Mutations in a minibinder against a family 28 glycosyl transferase domain protein

The target is a glycosyl transferase family 28 C-terminal domain-containing protein from Bacillota.

Target sequence: MIFITVGSQKFQFDRLLKEIDRLIEEKQVSSEDVFAQIGYSTYEPRFYSYQNFLNKEEFLNLIDKSEIIVTHGGTGSIINGVKKEKKVIGIPRMVEHGEHVDNHQFEIIEQFKNSNLIYGVFDVSEIENALKSVKDMKFRKYESNTENIIGVLENFLMENV

Starting binder, the first reference: NMFKAVVELFEKKQGLTKGQLIVARDIIEYIEESDSEEELADAVQFFFIVVFDEPPENIKKYQ

Modelled complex:
């Protein structure tokens, strides 16, 4: 399954959502494989299932069911995808497309790409190839380390108070 | 609180690029809204990977 998420902030990402419909129409992606969270986007997908907003439980369940996550670059979406060993494709909203007030999503996606955690896509024309290639790509493996990291933070607070 | 520890770790990191600063601030906002130790620890580990460009085992370097 491919989970597409564009976040819950008051910004559209119609460019991405339209490209996914185009790929389904052209038989490059199966309509049954796609679910999208479209947020405040004004384009309504024609060939795949979607919801505007998801609560945290619904969001995490969709991550769990997915093999590939396509995200606008929200850090929460990236972290949850990578920690659960999902293939993450990041594509940013861009000021030049009227999608946001700045290009901070580009910077976020570039940094996670440079850390070898995700596949970075910077034009919608690249999405088809990204979807076909990402399963064969090797990314940095993430391993949870909760107890140790909490302990280090507690020691840091004790030493710096 | 743990959020303060994360902010202080961020403030100690020197020579951050524009992209690293943007990621660090976004991770700090994610941590601020977190209500579980697992989410906090995961966010901090990604902070070290992406912002410090260091493996998680180097976390003691900033003690």
């Amino acid at each position: 399954m491919i989970f597409i998420t564009v976040g819950s902030q008051k910004f559209q990402f119609d460019r991405l959502l339209k490209e996914i419909d185009r790929l389904i129409e052209e038989k490059q992606v199966s309509s049954e494989d796609v679910f999208a969270q479209i947020g405040y986007s004004t384009y309504e997908p024609r060939f795949y299932s979607y919801q505007n907003f998801l609560n945290k439980e619904e969001f995490l369940n969709l991550i769990d069911k997915s093999e590939i996550i396509v995200t606008h670059g929200g850090t929460g979406s990236i972290i949850n995808g990578v920690k659960k060993e999902k293939k993450v494709i990041g594509i940013p909203r861009m000021v030049e497309h009227g999608e946001h007030v700045d290009n901070h999503q580009f910077e976020i996606i570039e940094q996670f790409k440079n850390s070898n955690l995700i596949y970075g896509v910077f034009d919608v024309s690249e999405i088809e190839n990204a979807l076909k290639s990402v399963k064969d790509m090797k990314f940095r493996k993430y391993e949870s380390n909760t107890e140790n990291i909490i302990g280090v933070l507690e020691n840091f607070l004790m030493e710096n108070v | 609180n743990m959020f303060k520890a994360v902010v202080e770790l961020f403030e100690k990191k020197q020579g951050l690029t524009k992209g690293q600063l943007i990621v660090a601030r976004d991770i700090i906002e994610y941590i601020e809204e977190s209500d579980s130790e697992e989410e906090l620890a995961d966010a901090v580990q990604f902070f070290f990977i992406v912002v410090f460009d260091e493996p998680p085992e180097n976390i003691k370097k900033y003690q």

All structures and effects on binding are computed rather than measured, with each outcome reflecting how a prediction rates the interface.

The N1V variant ranks worse than the reference. At the binder's N-terminus, Asn1 only grazes target Leu157, whereas valine rests against it. This added hydrophobic contact does not explain the decline.

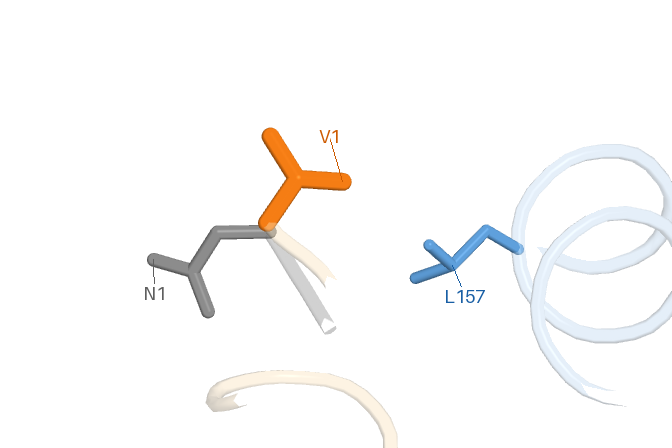
N1V beside target Leu157, with the old side chain in gray, the new one in orange and target residues in blue. In every panel, a dashed line is a polar contact in that particular model; the text goes by what most predictions agree on, which may be fewer bonds.

Together, M2G and D42L come out behind in the prediction. In helix 1, glycine gives up most of Met2's packing against target Leu153 and Glu154. In helix 3, Leu42 reaches target Ile79 but cannot make Asp42's salt bridge to Lys83 or hydrogen bond to Tyr142. Either loss could be responsible.

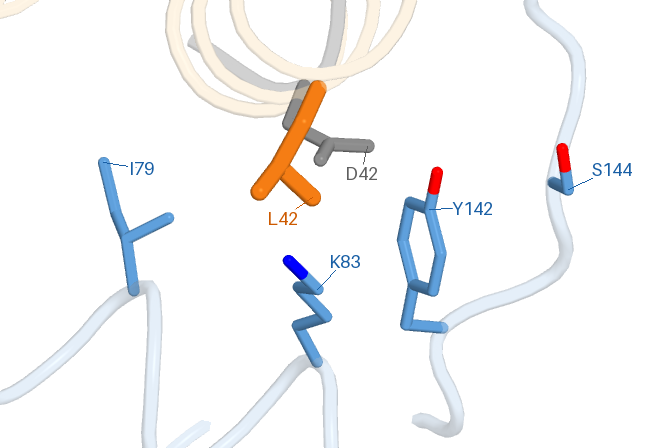
D42L with target Ile79, Lys83, Tyr142 and Ser144.

The helix 3 pair F46L and I49V is predicted to bind worse. Phe46 lies among target Ile79, Val82, Leu117 and Tyr142, of which leucine reaches only Ile79 and Leu117. Val49 keeps the contact with target Arg140. An underfilled hydrophobic site is a plausible cause, though neither mutation is tested alone.

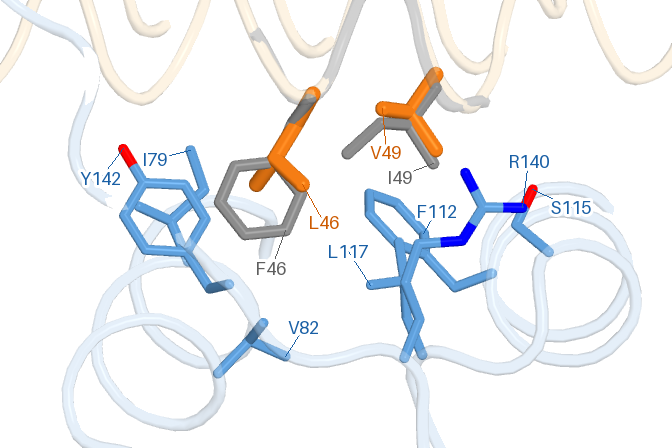
F46L and I49V among target Ile79, Val82, Leu117, Arg140 and Tyr142.

E37A ranks about level with the reference and is not kept. Alanine meets target Ile150 from helix 3 as glutamate does, suggesting that the charge is dispensable.

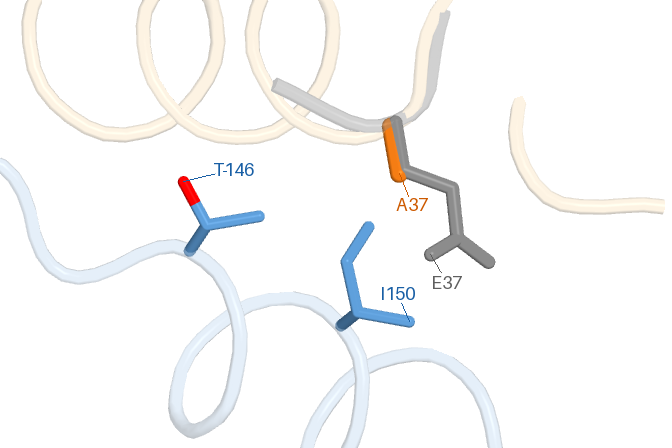
E37A near target Thr146 and Ile150.

With A5G and E8R, the ranking hardly moves and the reference stands. These helix 1 positions loosen their contact with target Leu157 and lose that with Phe156, respectively. Binder Met2 now reaches Leu157, perhaps compensating.

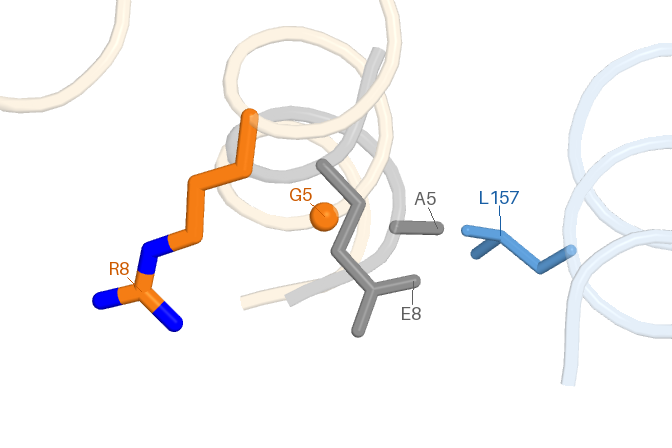
A5G and E8R near target Leu157, with the old binder overlaid on the new pose.

A variant carrying D42E and V50S in helix 3 ranks worse. The longer Glu42 preserves the salt bridge to target Lys83 but loses the hydrogen bond to Tyr142. Ser50 stays against target Phe112, leaves Gln111 and gains a backbone hydrogen bond to Ser115. Altered acid geometry and reduced nonpolar surface may both contribute.

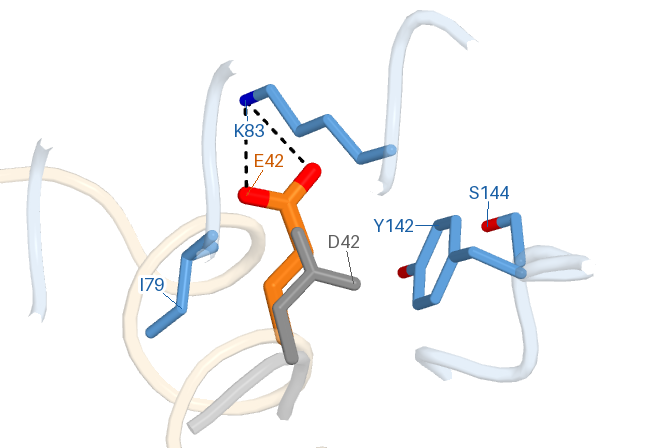
D42E with target Ile79, Lys83, Tyr142 and Ser144.

Q20Y comes out far behind in the prediction. Gln20, in binder helix 2, only brushes target Gln111, while the tyrosine lies against it. The contacts do not account for so large a drop.

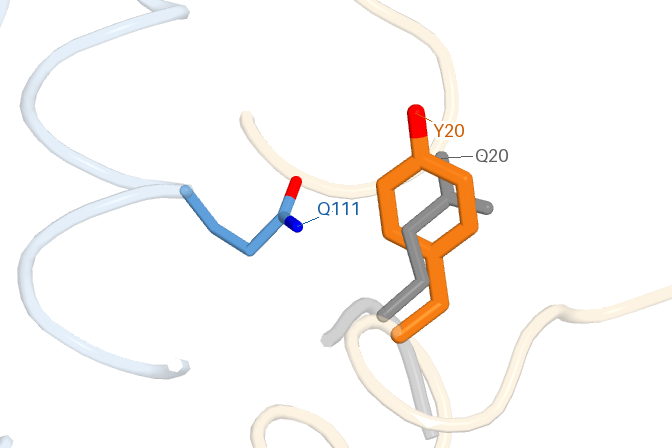
Q20Y beside target Gln111.

The helix 3 mutation E38H is predicted to bind worse. Histidine exchanges a salt bridge to target Lys83 for contact with Thr146 and a hydrogen bond to Glu147. Binder Glu37 also ends up near the like-charged target Glu154. The new contacts may not offset the poorer charge pairing.

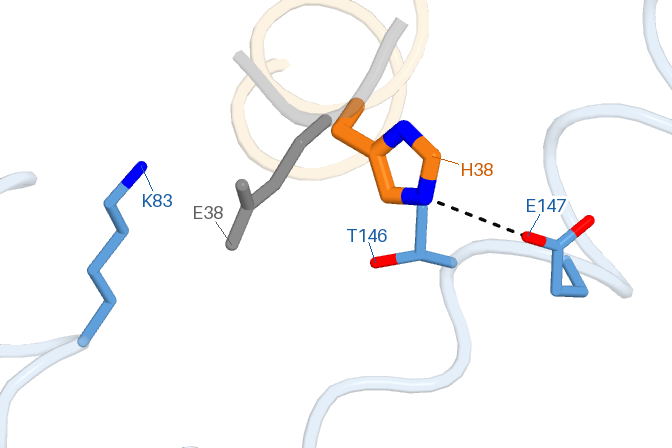
E38H with target Lys83, Thr146 and Glu147.

D26S leaves the ranking essentially unchanged and is not adopted. From helix 2, serine reproduces aspartate's hydrogen bond to target Thr75 and its contact with Ile108, so a small neutral polar residue seems sufficient.

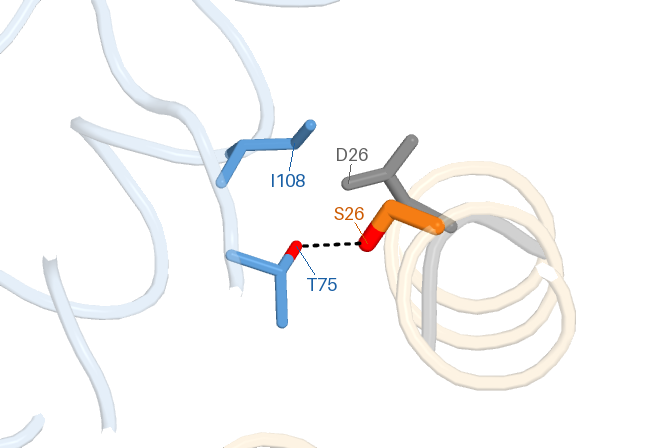
D26S beside target Thr75 and Ile108.

P56V ranks better and becomes the reference. Pro56, in binder helix 4, has no consistent contact with the target, whereas valine settles against target Ile149 and Val152. Covering this hydrophobic helix face probably helps, and removing proline's backbone constraint may too.

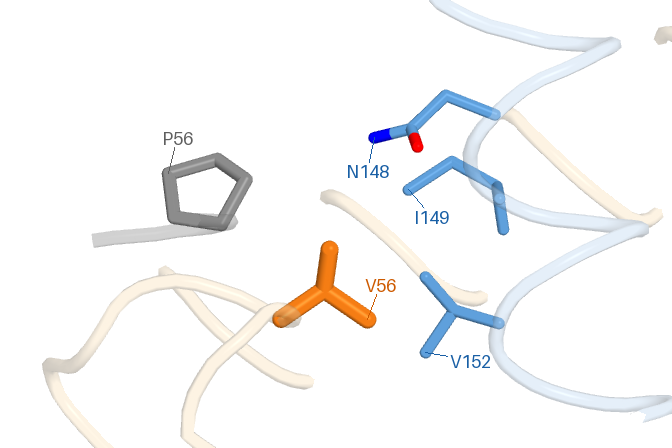
P56V near target Asn148, Ile149 and Val152, with the old binder overlaid on the new pose.

Adding Q45S and F46Y to this reference gives a variant that ranks worse. The short Ser45 still touches target Tyr142 but loses glutamine's hydrogen bonds to that residue and the Glu143 backbone. Tyr46 retains most of phenylalanine's neighbors and hydrogen-bonds to the backbone of target Lys83. The cost could lie in the lost bonds or in placing a hydroxyl in a largely nonpolar site.

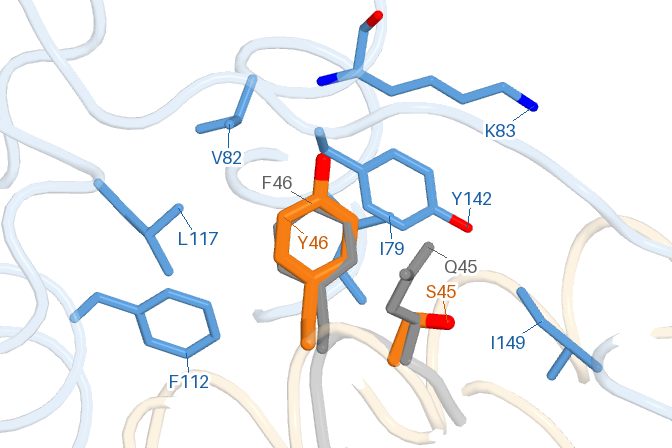
F46Y and Q45S among target Ile79, Val82, Lys83, Phe112, Leu117 and Tyr142.

E38S is predicted to bind about as well as the reference and is not retained. Here Glu38 already lacks its salt bridge to target Lys83 and, like serine, merely skims Thr146, so there is apparently little to lose.

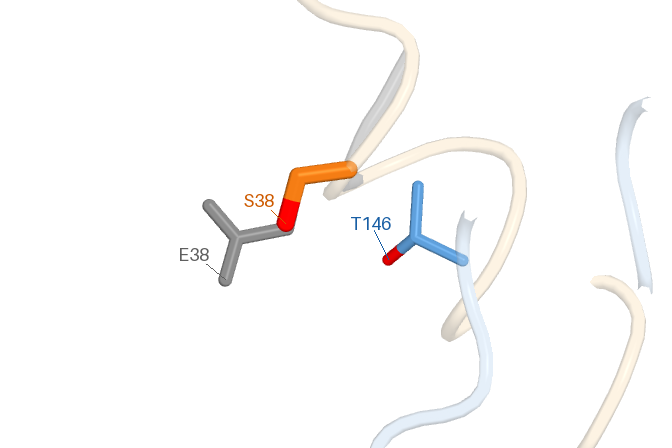
E38S near target Thr146.

The V44K variant ranks far worse. Val44, in binder helix 3, sits against target Ile149 and Leu153, and lysine keeps only the latter contact. Introducing a charge against this hydrophobic surface is the likely penalty.

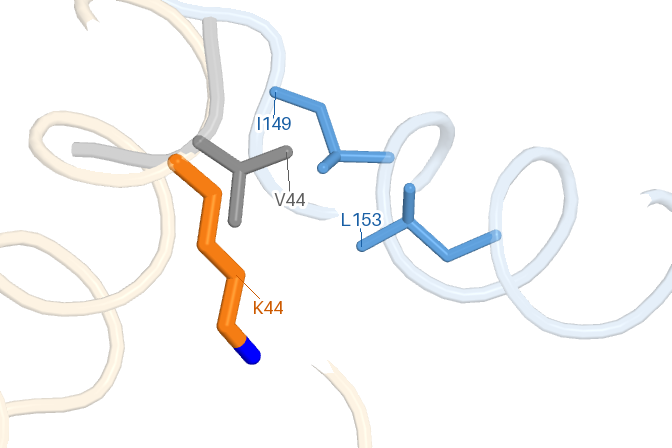
V44K with target Ile149 and Leu153.

L9K combined with V56A comes out ahead in the prediction, and both are carried forward. In helix 1, Lys9 maintains leucine's contact with target Phe156, adds a hydrogen bond to its backbone and reaches Asn160. Lysine's long stem and charged tip may suit the end of this target helix. Ala56 keeps target Ile149 but loses Val152. The separate effects of the mutations are unknown.

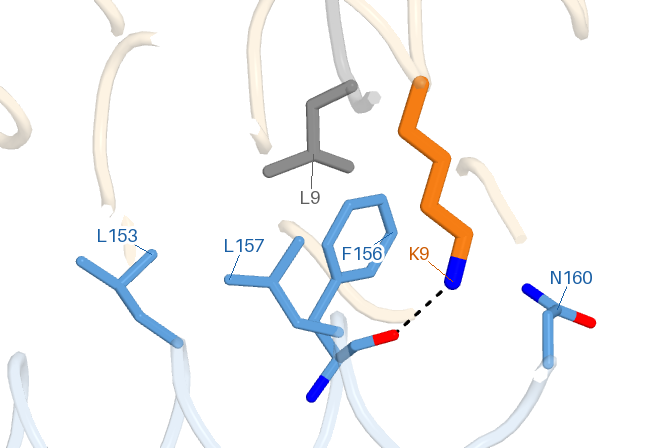
L9K with target Leu153, Phe156, Leu157 and Asn160.

The variant with I49N and Q63H is predicted to bind far worse. Asn49 makes backbone hydrogen bonds to target Ser115 and Arg140 but loses isoleucine's packing against Tyr142. At the binder's C-terminus, His63 stays beside target Phe156 but loses glutamine's hydrogen bond to Glu159. Binder Gly19 also loses its backbone hydrogen bond to target Gln111. Reduced nonpolar cover over Tyr142 may matter, but either mutation could drive the result.

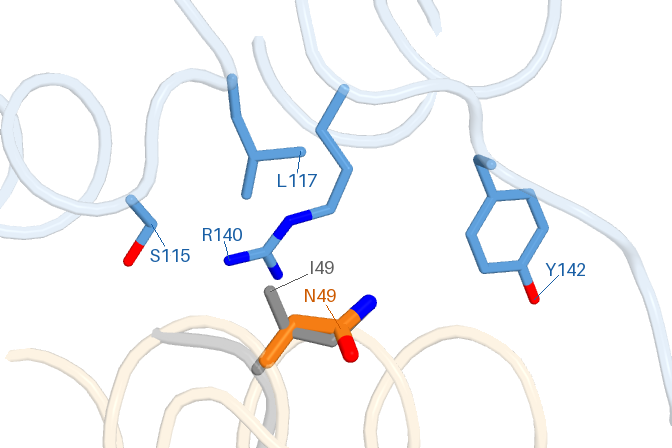
I49N with target Ser115, Leu117, Arg140 and Tyr142.

F10L ranks better and joins the reference. Both side chains contact target Phe156 from helix 1. The smaller leucine may fit more comfortably, although the contacts show no difference that explains the gain.

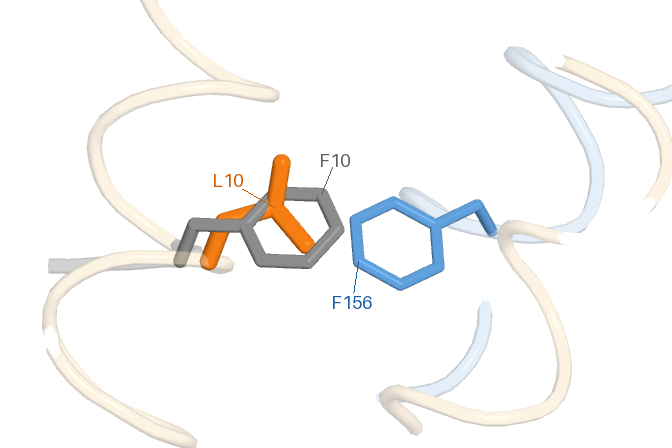
F10L beside target Phe156.

L40F comes out behind in the prediction and is not kept. The larger ring in helix 3 retains target Ile150 and adds Leu153, but binder Gly19 and Asp26 lose their hydrogen bonds to target Gln111 and Thr75, respectively. The extra bulk may disturb how helix 2 is seated.

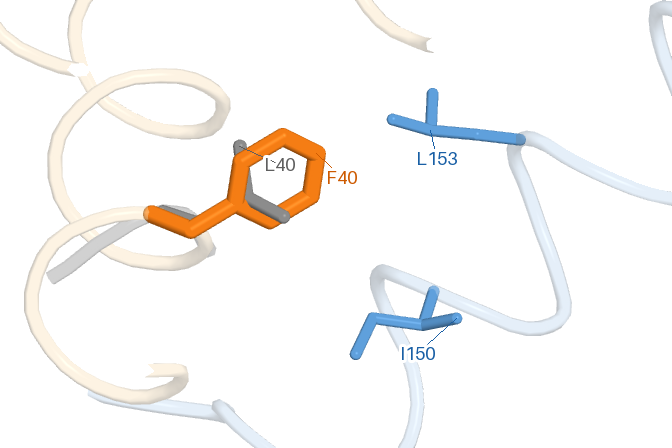
L40F with target Ile150 and Leu153.

The best design overall carries L9K, F10L and P56A relative to the start. It ranks far better than the starting binder, and its interface is predicted with confidence.

Final sequence: NMFKAVVEKLEKKQGLTKGQLIVARDIIEYIEESDSEEELADAVQFFFIVVFDEPAENIKKYQ

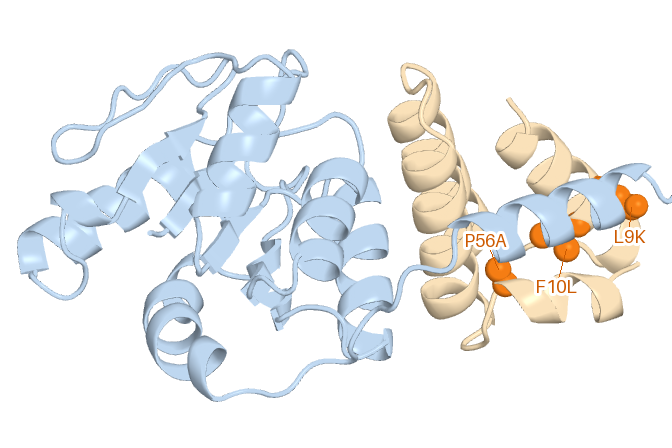
The final complex, with the target in pale blue, the binder in pale orange and side chains that differ from the start as orange spheres.

The predictions favor an interface centered on binder helix 3. It places a large nonpolar ring, Phe46, among target Ile79, Val82, Leu117 and Tyr142, a compact hydrophobic Val44 against Ile149 and Leu153, and aliphatic Ile49 and Val50 toward Tyr142 and Phe112. Binder Asp42 supplies a short acid that engages both target Lys83 and Tyr142, with binder Gln45 alongside. Except for Val44, these preferences rest on paired mutations.

Around this core, the favored design covers the target surface from Ile149 to Leu157 with binder Met2, Leu10 and a small nonpolar residue at position 56, while binder Lys9 hydrogen-bonds to the nearby target backbone. Helix 2 contributes Ile22 and Val23 against target Ile108, and a small hydrogen-bonding residue at position 26 for target Thr75. Binder positions 37 and 38 tolerate alanine and serine, respectively.

The predictions argue most strongly against lysine at binder position 44, tyrosine at 20 and the I49N and Q63H pair, and also disfavor valine at 1, histidine at 38 and phenylalanine at 40. Several of these add contacts, so extra contact alone is a poor guide to better predicted binding.